A nanobody against a DUF1330 protein

The nanobody covers a surface of the DUF1330 domain-containing protein from Bacteroidota that is partly helix and partly β-strand. The helices present a mixture of acidic and basic side chains, while the strands carry both hydrophobic and charged ones.

Target sequence: MLYYTQVVFVKQGQEDAFHAFEDQVLPLLQQYRGELIYRVRPAESSVITTTMGLPYEIHLVTFPTRADFEAYRDDPQRRQYMGLKDQSIERVILIEGTAL

Starting nanobody: EVQLVESGGGVVQPGGSLRLSCAASGFTLSKDSMYWYRQAAGIERELIASISPAGVLYYVKSVKGRFTISRDNSENTMYLQMNSLRAEDTGLYYCAKERIETYGGGLIPVWYGDYWGQGTLVTVSS

In silico complex, binder last:
Amino acid sequence: MLYYTQVVFVKQGQEDAFHAFEDQVLPLLQQYRGELIYRVRPAESSVITTTMGLPYEIHLVTFPTRADFEAYRDDPQRRQYMGLKDQSIERVILIEGTAL
Amino acid sequence: EVQLVESGGGVVQPGGSLRLSCAASGFTLSKDSMYWYRQAAGIERELIASISPAGVLYYVKSVKGRFTISRDNSENTMYLQMNSLRAEDTGLYYCAKERIETYGGGLIPVWYGDYWGQGTLVTVSS
Repeated sequence: MLYYTQVVFVKQGQEDAFHAFEDQVLPLLQQYRGELIYRVRPAESSVITTTMGLPYEIHLVTFPTRADFEAYRDDPQRRQYMGLKDQSIERVILIEGTAL
Repeated sequence: EVQLVESGGGVVQPGGSLRLSCAASGFTLSKDSMYWYRQAAGIERELIASISPAGVLYYVKSVKGRFTISRDNSENTMYLQMNSLRAEDTGLYYCAKERIETYGGGLIPVWYGDYWGQGTLVTVSS
């Protein structure tokens, strides 16, 4: 079981495009045995300390294997929405981990 | 500096062939998933083929059996062999990859968007 933490930074004024992207790609997770465990949109006041700026959303996603994650990332339907991703997302911190 | 440069486009008759090249610099092409997209006038870019680092291939249904993606690691170049070309294959062809760089001295991987080439034009006309 692999755990993926994503800290998403959205371009100012592009929140609706980001939500449209999420609406299209997050449902695809289950086709690759992916699971969205946690999805948080923190208020600015909830961010106590940062060296990388204010996140828009933080996700915790699981996949049984790295191959499942890579298949999701390369999914042709998901890749068709890269226009919305490029329009809306400034950057994403992406960390792969395992349970202790 | 990462760069992607497409070449090999041109004018060809229906049923003809072209080979497109995507010359990469600033990274090792074989260590990333690489993508071919095409864009017809007035239409959004369409993913048409991809190759993973492990060599897993994808082709969209309309090109499967006619197009072949490959790479030459010694030349750091990806190719798209296009056979049995049709009028609907006319468009601007781009190669792309994800931009993933590390922050904090290589400790924190961050996606910063995608790299795109400038495109190469393919025109299929009688």

Residues are numbered sequentially along each chain, not by an antibody scheme. All structures and binding changes here are computed, and none is measured in the lab. Each mutant is compared with the template, meaning the best design so far.

We begin with Trp111→Tyr in the binder's CDR3 loop. The tryptophan rests against target Lys85, Ile89, Arg91 and Val92, and its backbone hydrogen-bonds to that of Val92. If this mutation is made, binding is likely to be comparable, so the template stands. Tyrosine keeps the backbone bond but packs only against Val92. New contacts elsewhere, from binder Tyr35 to target Asp74 and binder Tyr37 to target Met82, may offset the smaller ring.

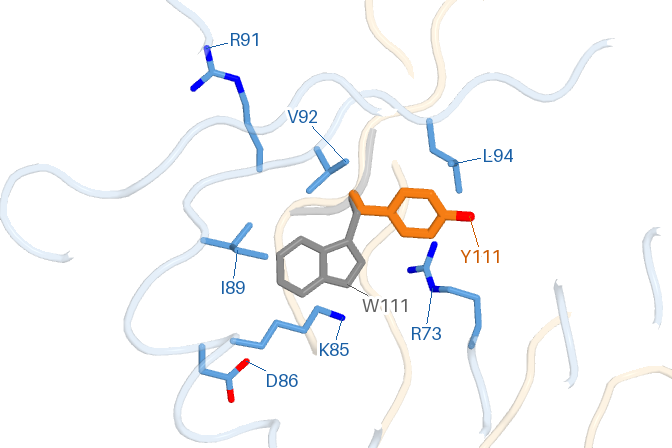
Trp111→Tyr, with the old side chain in gray, the new one in orange and target residues, including Lys85, Ile89, Arg91 and Val92, in blue. Each close-up shows one of several predicted models, with close polar atoms joined by dashes; a bond that most other predictions lack is treated as absent in the text.

Tyr103→Trp changes a CDR3 residue that leans on Met52 in a target loop. When it is introduced, the complex is predicted to be about as tight as before, and Tyr103 stays. The larger ring reaches target Thr51 as well as Met52, but that extra surface seems to be worth little.

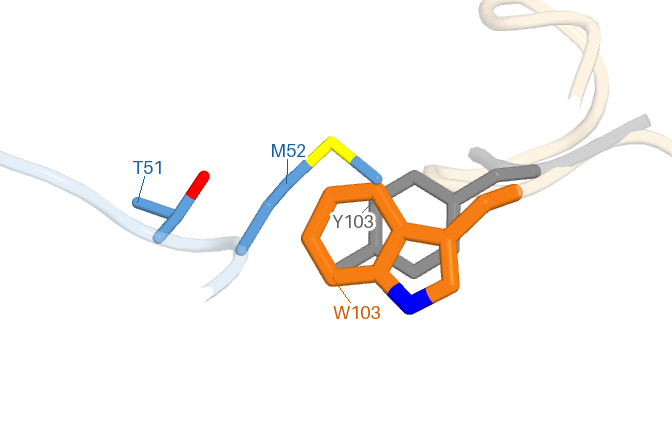
Tyr103→Trp beside target Thr51 and Met52.

Glu98→Gly, also in CDR3, replaces a residue that forms salt bridges with target Arg73, Arg79 and Lys85. This variant is predicted to lose a great deal of affinity and is set aside. It cannot be placed reliably on the target, so its contacts are unknown. The likely cost is the loss of a negative charge facing a basic cluster, although glycine may also loosen the loop.

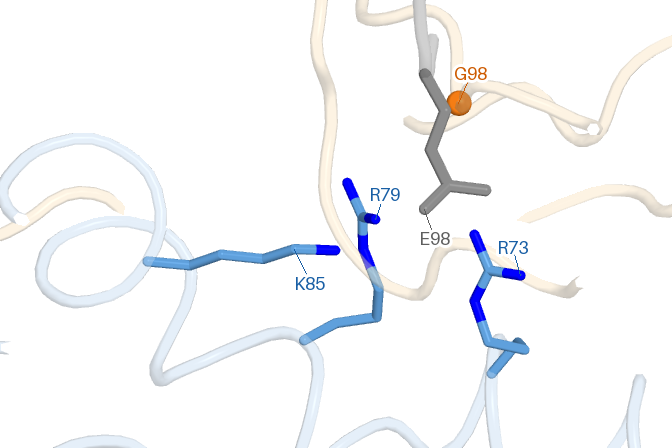
Glu98→Gly laid onto the template's pose, with target Arg73, Arg79 and Lys85.

Trp111→Met returns to the ring lying against target Lys85, Ile89, Arg91 and Val92. With methionine in place, predicted binding falls, and the template is unchanged. The modelled complex is too uncertain to interpret. Since tyrosine is tolerated in the same template, a flat aromatic ring probably fits here better than a flexible chain.

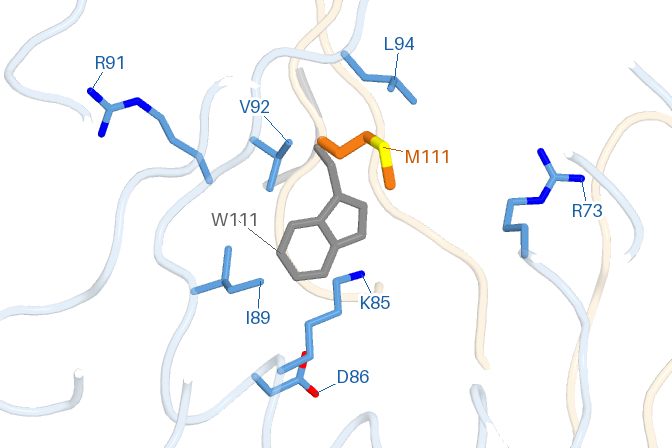
Trp111→Met among target residues including Lys85, Ile89, Arg91 and Val92.

Tyr35→Trp takes us to CDR1, where the tyrosine hydrogen-bonds to target Asp74 and lies against Arg79. The prediction is that this does little to binding, so Tyr35 remains. Tryptophan packs against both target residues without the hydrogen bond, suggesting that the bond is dispensable or that packing replaces it.

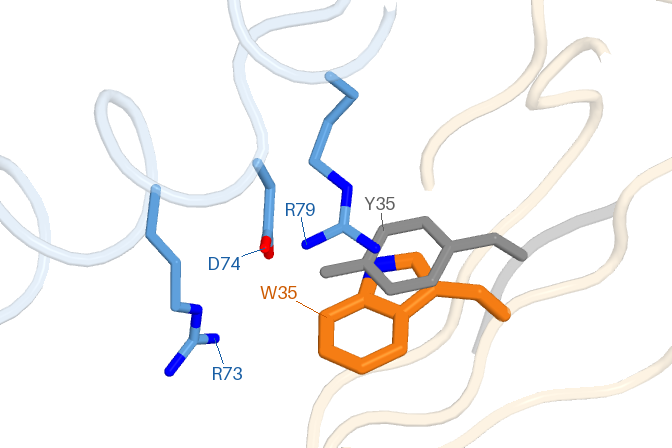
Tyr35→Trp with target Arg73, Asp74 and Arg79.

Tyr35→Lys alters the same neighbour of target Asp74 and Arg79. If this change is made, binding is likely to be similar, and it is not carried forward. Lysine puts a positive charge near Arg79, which loses its bonds to binder Tyr37 and Asp114. Binder Pro109 also loses its backbone bond to target Leu94. In exchange, binder Tyr37, Leu47 and Tyr58 gain contacts with target Asp86, Met82 and Arg79, respectively. The interface appears to absorb the change by rearranging.

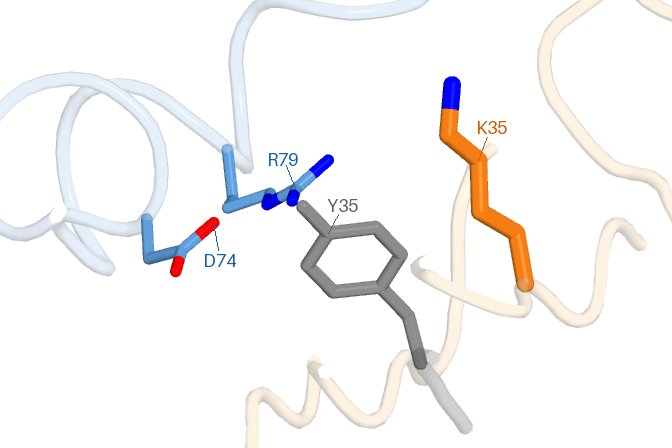
Tyr35→Lys with target Asp74 and Arg79.

Gly113→Asn adds a side chain at a CDR3 position that only grazes target Asp86. When it is introduced, the complex is predicted to be weaker, so glycine stays. No dependable structure emerges to explain why. Glycine can adopt backbone angles that other residues find difficult, and the loop may need that freedom.

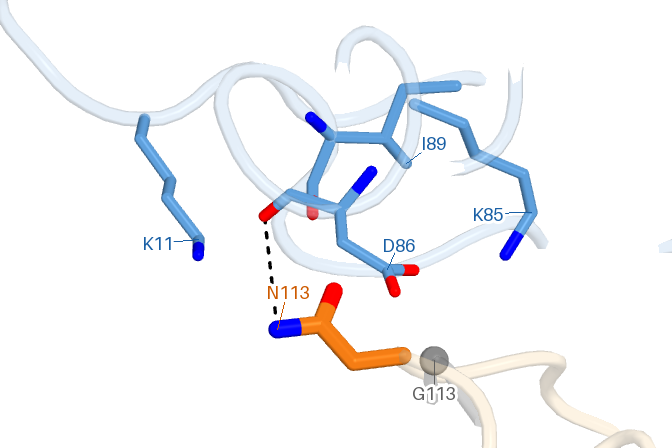
Gly113→Asn with target Lys11, Lys85, Asp86 and Ile89.

Asp114→Lys reverses a charge in CDR3. The aspartate forms a salt bridge with target Arg79 and also sits close to target Asp86. This variant shows a large gain in predicted affinity and becomes the template. Lys114 pairs with Asp86, and turning that repulsion into attraction is the likely reason. Neighbouring contacts shift too: binder Tyr35 moves its hydrogen bond from target Asp74 to Arg79, while framework residues Tyr37 and Leu47 move from target Arg79 to Asp86 and Met82, respectively. A residue that already makes a salt bridge may still have a better partner nearby.

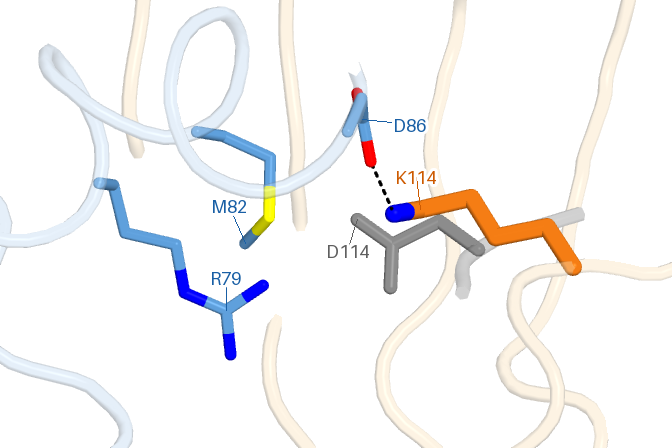
Asp114→Lys with target Arg79, Met82 and Asp86.

Trp111→Tyr is now made in the Lys114 template, where tryptophan still touches target Lys85, Ile89, Arg91 and Val92. With tyrosine in place, predicted binding falls sharply, and Trp111 is retained. Tyrosine keeps the backbone bond and packs against target Val92 and Leu94, but leaves Lys85, Ile89 and Arg91. The same loss is tolerated in the starting design, so these contacts alone do not explain the drop.

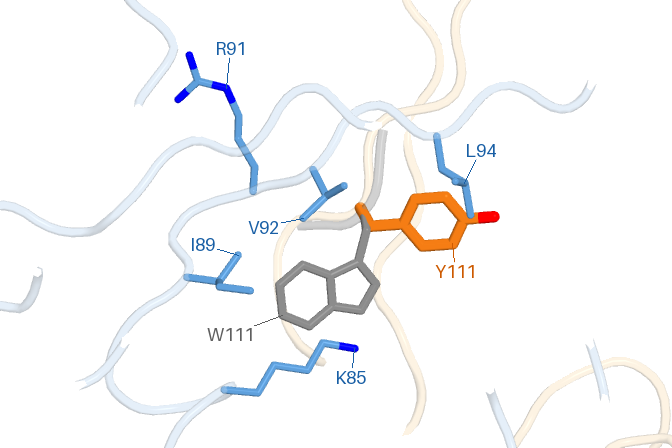
Trp111→Tyr with target Lys85, Ile89, Arg91, Val92 and Leu94.

Tyr112→Ser changes the adjacent CDR3 residue, whose ring lies against target Arg91. The variant is expected to keep its affinity, and the template holds. Serine only brushes target Glu90 and Arg91, which implies that the ring contributes little.

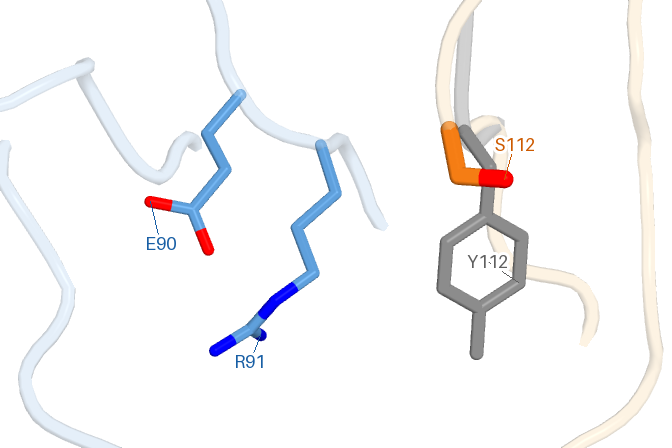
Tyr112→Ser beside target Glu90 and Arg91.

Pro109→Asp affects a CDR3 residue that, in this template, makes only slight contact with target Val92, Ile93 and Leu94. The prediction is enhanced binding, and the mutant becomes the template. Asp109 makes a backbone hydrogen bond with target Leu94, and binder Leu107 gains one with target Glu96. Binder Ile108 and Val110 settle against target Ile95 and Ile93, while binder Tyr103 releases target Thr51 and Met52. Proline has a constrained backbone and no amide hydrogen, so replacing it probably lets CDR3 pair more fully with the target strand.

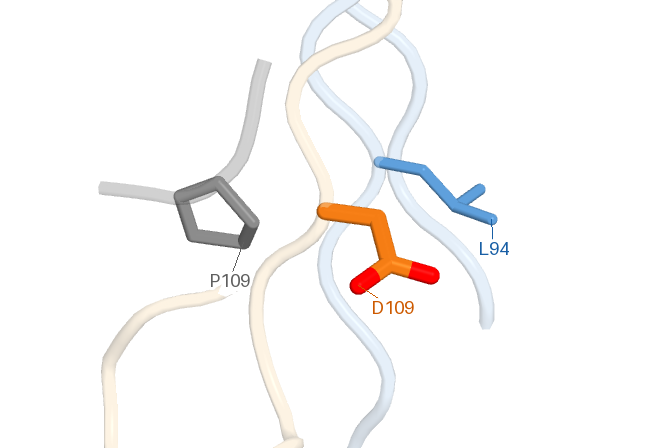
Pro109→Asp beside target Leu94.

Val56→Tyr lies in CDR2, where valine sits against target Pro76. If this mutation is made, binding is likely to be poorer, so Val56 stays. Tyrosine contacts target Asp74 instead. A compact hydrophobic side chain seems better matched to the proline ring than a long aromatic one.

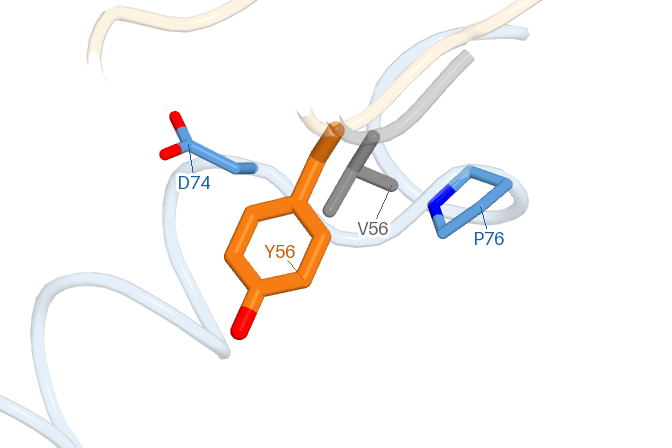
Val56→Tyr with target Asp74 and Pro76.

Ser33→Trp changes a CDR1 residue that now hydrogen-bonds to target Arg79. When it is introduced, the complex is predicted to be much weaker, and serine is kept. Tryptophan touches target Asp74 and Arg79 but lacks the hydrogen bond. Binder Tyr35, Ser52 and Val56 also lose their packing against target Arg79, Asp74 and Pro76, respectively. The bulky ring probably holds its neighbours away from the helical surface.

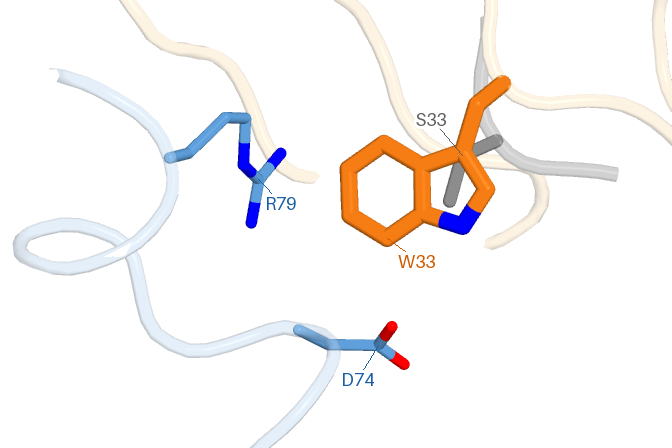
Ser33→Trp with target Asp74 and Arg79.

Tyr58→Thr replaces a CDR2 ring that spans target Pro76, Arg79 and Gln80. This variant loses predicted affinity and is dropped. Threonine still reaches Arg79 and Gln80, but not Pro76. Binder Tyr35 lets go of target Arg79, and binder Ser52 of target Asp74. New contacts from binder Ser50 to target Arg79 and binder Lys114 to target Asp86 apparently do not compensate.

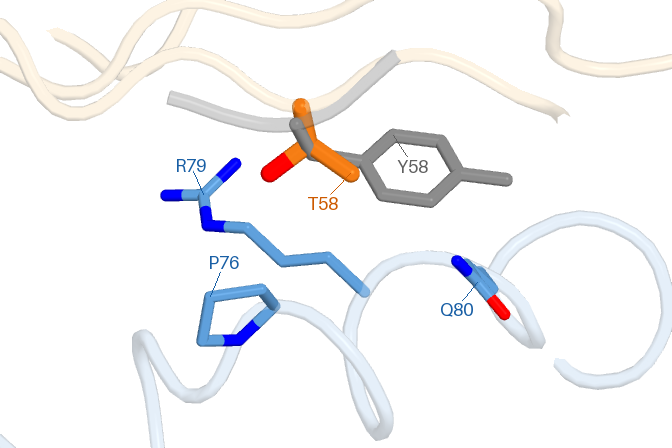
Tyr58→Thr with target Pro76, Arg79 and Gln80.

Trp111→Tyr is next made in the template carrying both Lys114 and Asp109. Tryptophan again lies against target Lys85, Ile89, Arg91 and Val92. With tyrosine in place, predicted binding rises, and this mutant becomes the template. Here tyrosine keeps Lys85, Ile89 and Val92 along with the backbone bond, and binder Glu98 regains a salt bridge to target Lys85. The longer strand pairing may seat the smaller ring more favourably. The same mutation is thus predicted to be neutral, very harmful or helpful, depending on its background.

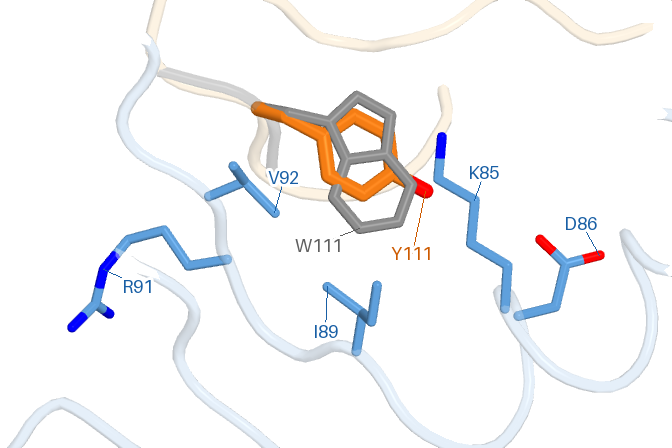
Trp111→Tyr with target Lys85, Asp86, Ile89, Arg91 and Val92.

Leu107→Lys changes a CDR3 residue whose backbone bonds to that of target Glu96. The prediction is essentially unchanged binding, so leucine stays. Lysine preserves the bond and adds a salt bridge with Glu96, but also approaches target Arg66. Attraction and repulsion may roughly cancel.

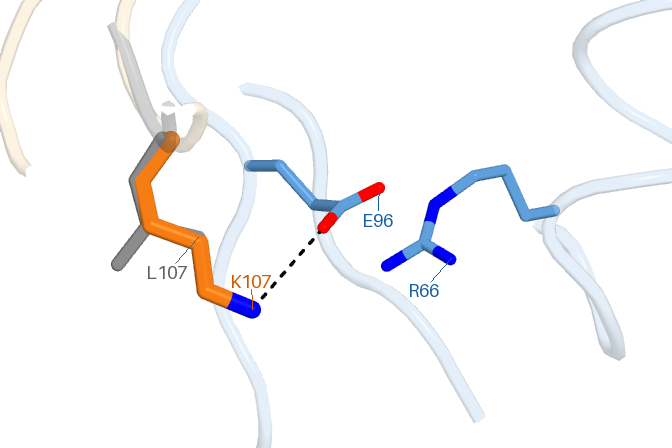
Leu107→Lys with target Arg66 and Glu96.

Asp109→Met revisits the residue paired through its backbone with target Leu94. If it is made, binding is likely to be comparable, and Asp109 remains. Methionine keeps the bond and adds packing against Leu94, while binder Leu107 packs against target Glu96. That such different side chains serve equally well suggests that the earlier gain comes from removing proline.

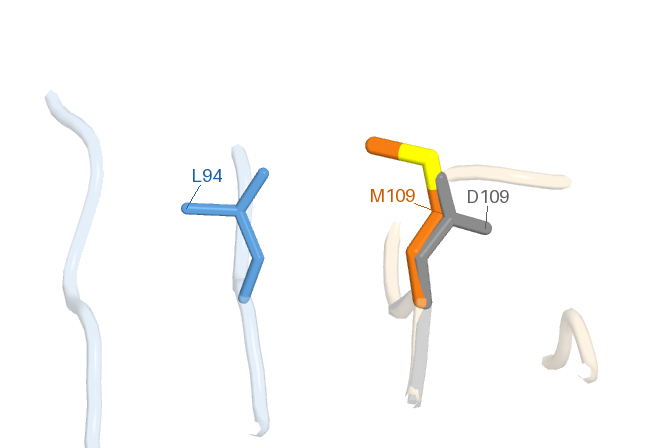
Asp109→Met beside target Leu94.

The best design overall carries Pro109→Asp, Trp111→Tyr and Asp114→Lys, all in CDR3, and is predicted to bind far better than the starting nanobody.

Final sequence: EVQLVESGGGVVQPGGSLRLSCAASGFTLSKDSMYWYRQAAGIERELIASISPAGVLYYVKSVKGRFTISRDNSENTMYLQMNSLRAEDTGLYYCAKERIETYGGGLIDVYYGKYWGQGTLVTVSS

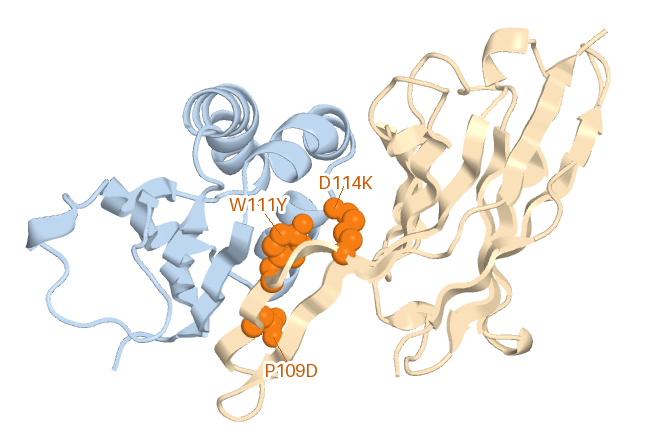
The whole final complex, with the target in pale blue, the binder in pale orange and the side chains that differ from the start as orange spheres.

Along the target strand from Val92 to Glu96, the predictions favour backbone pairing by binder residues 107, 109 and 111, with hydrophobic Ile108 and Val110 resting on the target's isoleucines. Position 109 does better with aspartate or methionine than with proline. Position 111 prefers an aromatic ring against target Lys85, Ile89 and Val92, with tyrosine ahead of tryptophan only in the template holding both Asp109 and Lys114. Binder positions 35, 103, 107 and 112 tolerate the replacements tried.

On the helices, the predictions favour matched charges and a close fit: an acid at binder position 98 near target Lys85, a base at 114 facing target Asp86, a small polar residue at 33 beside target Arg79, and compact Val56 and aromatic Tyr58 around target Pro76. They argue against bulk at binder positions 33 and 56, trimming Glu98 or Tyr58, an acid at 114, and replacing Gly113 with asparagine.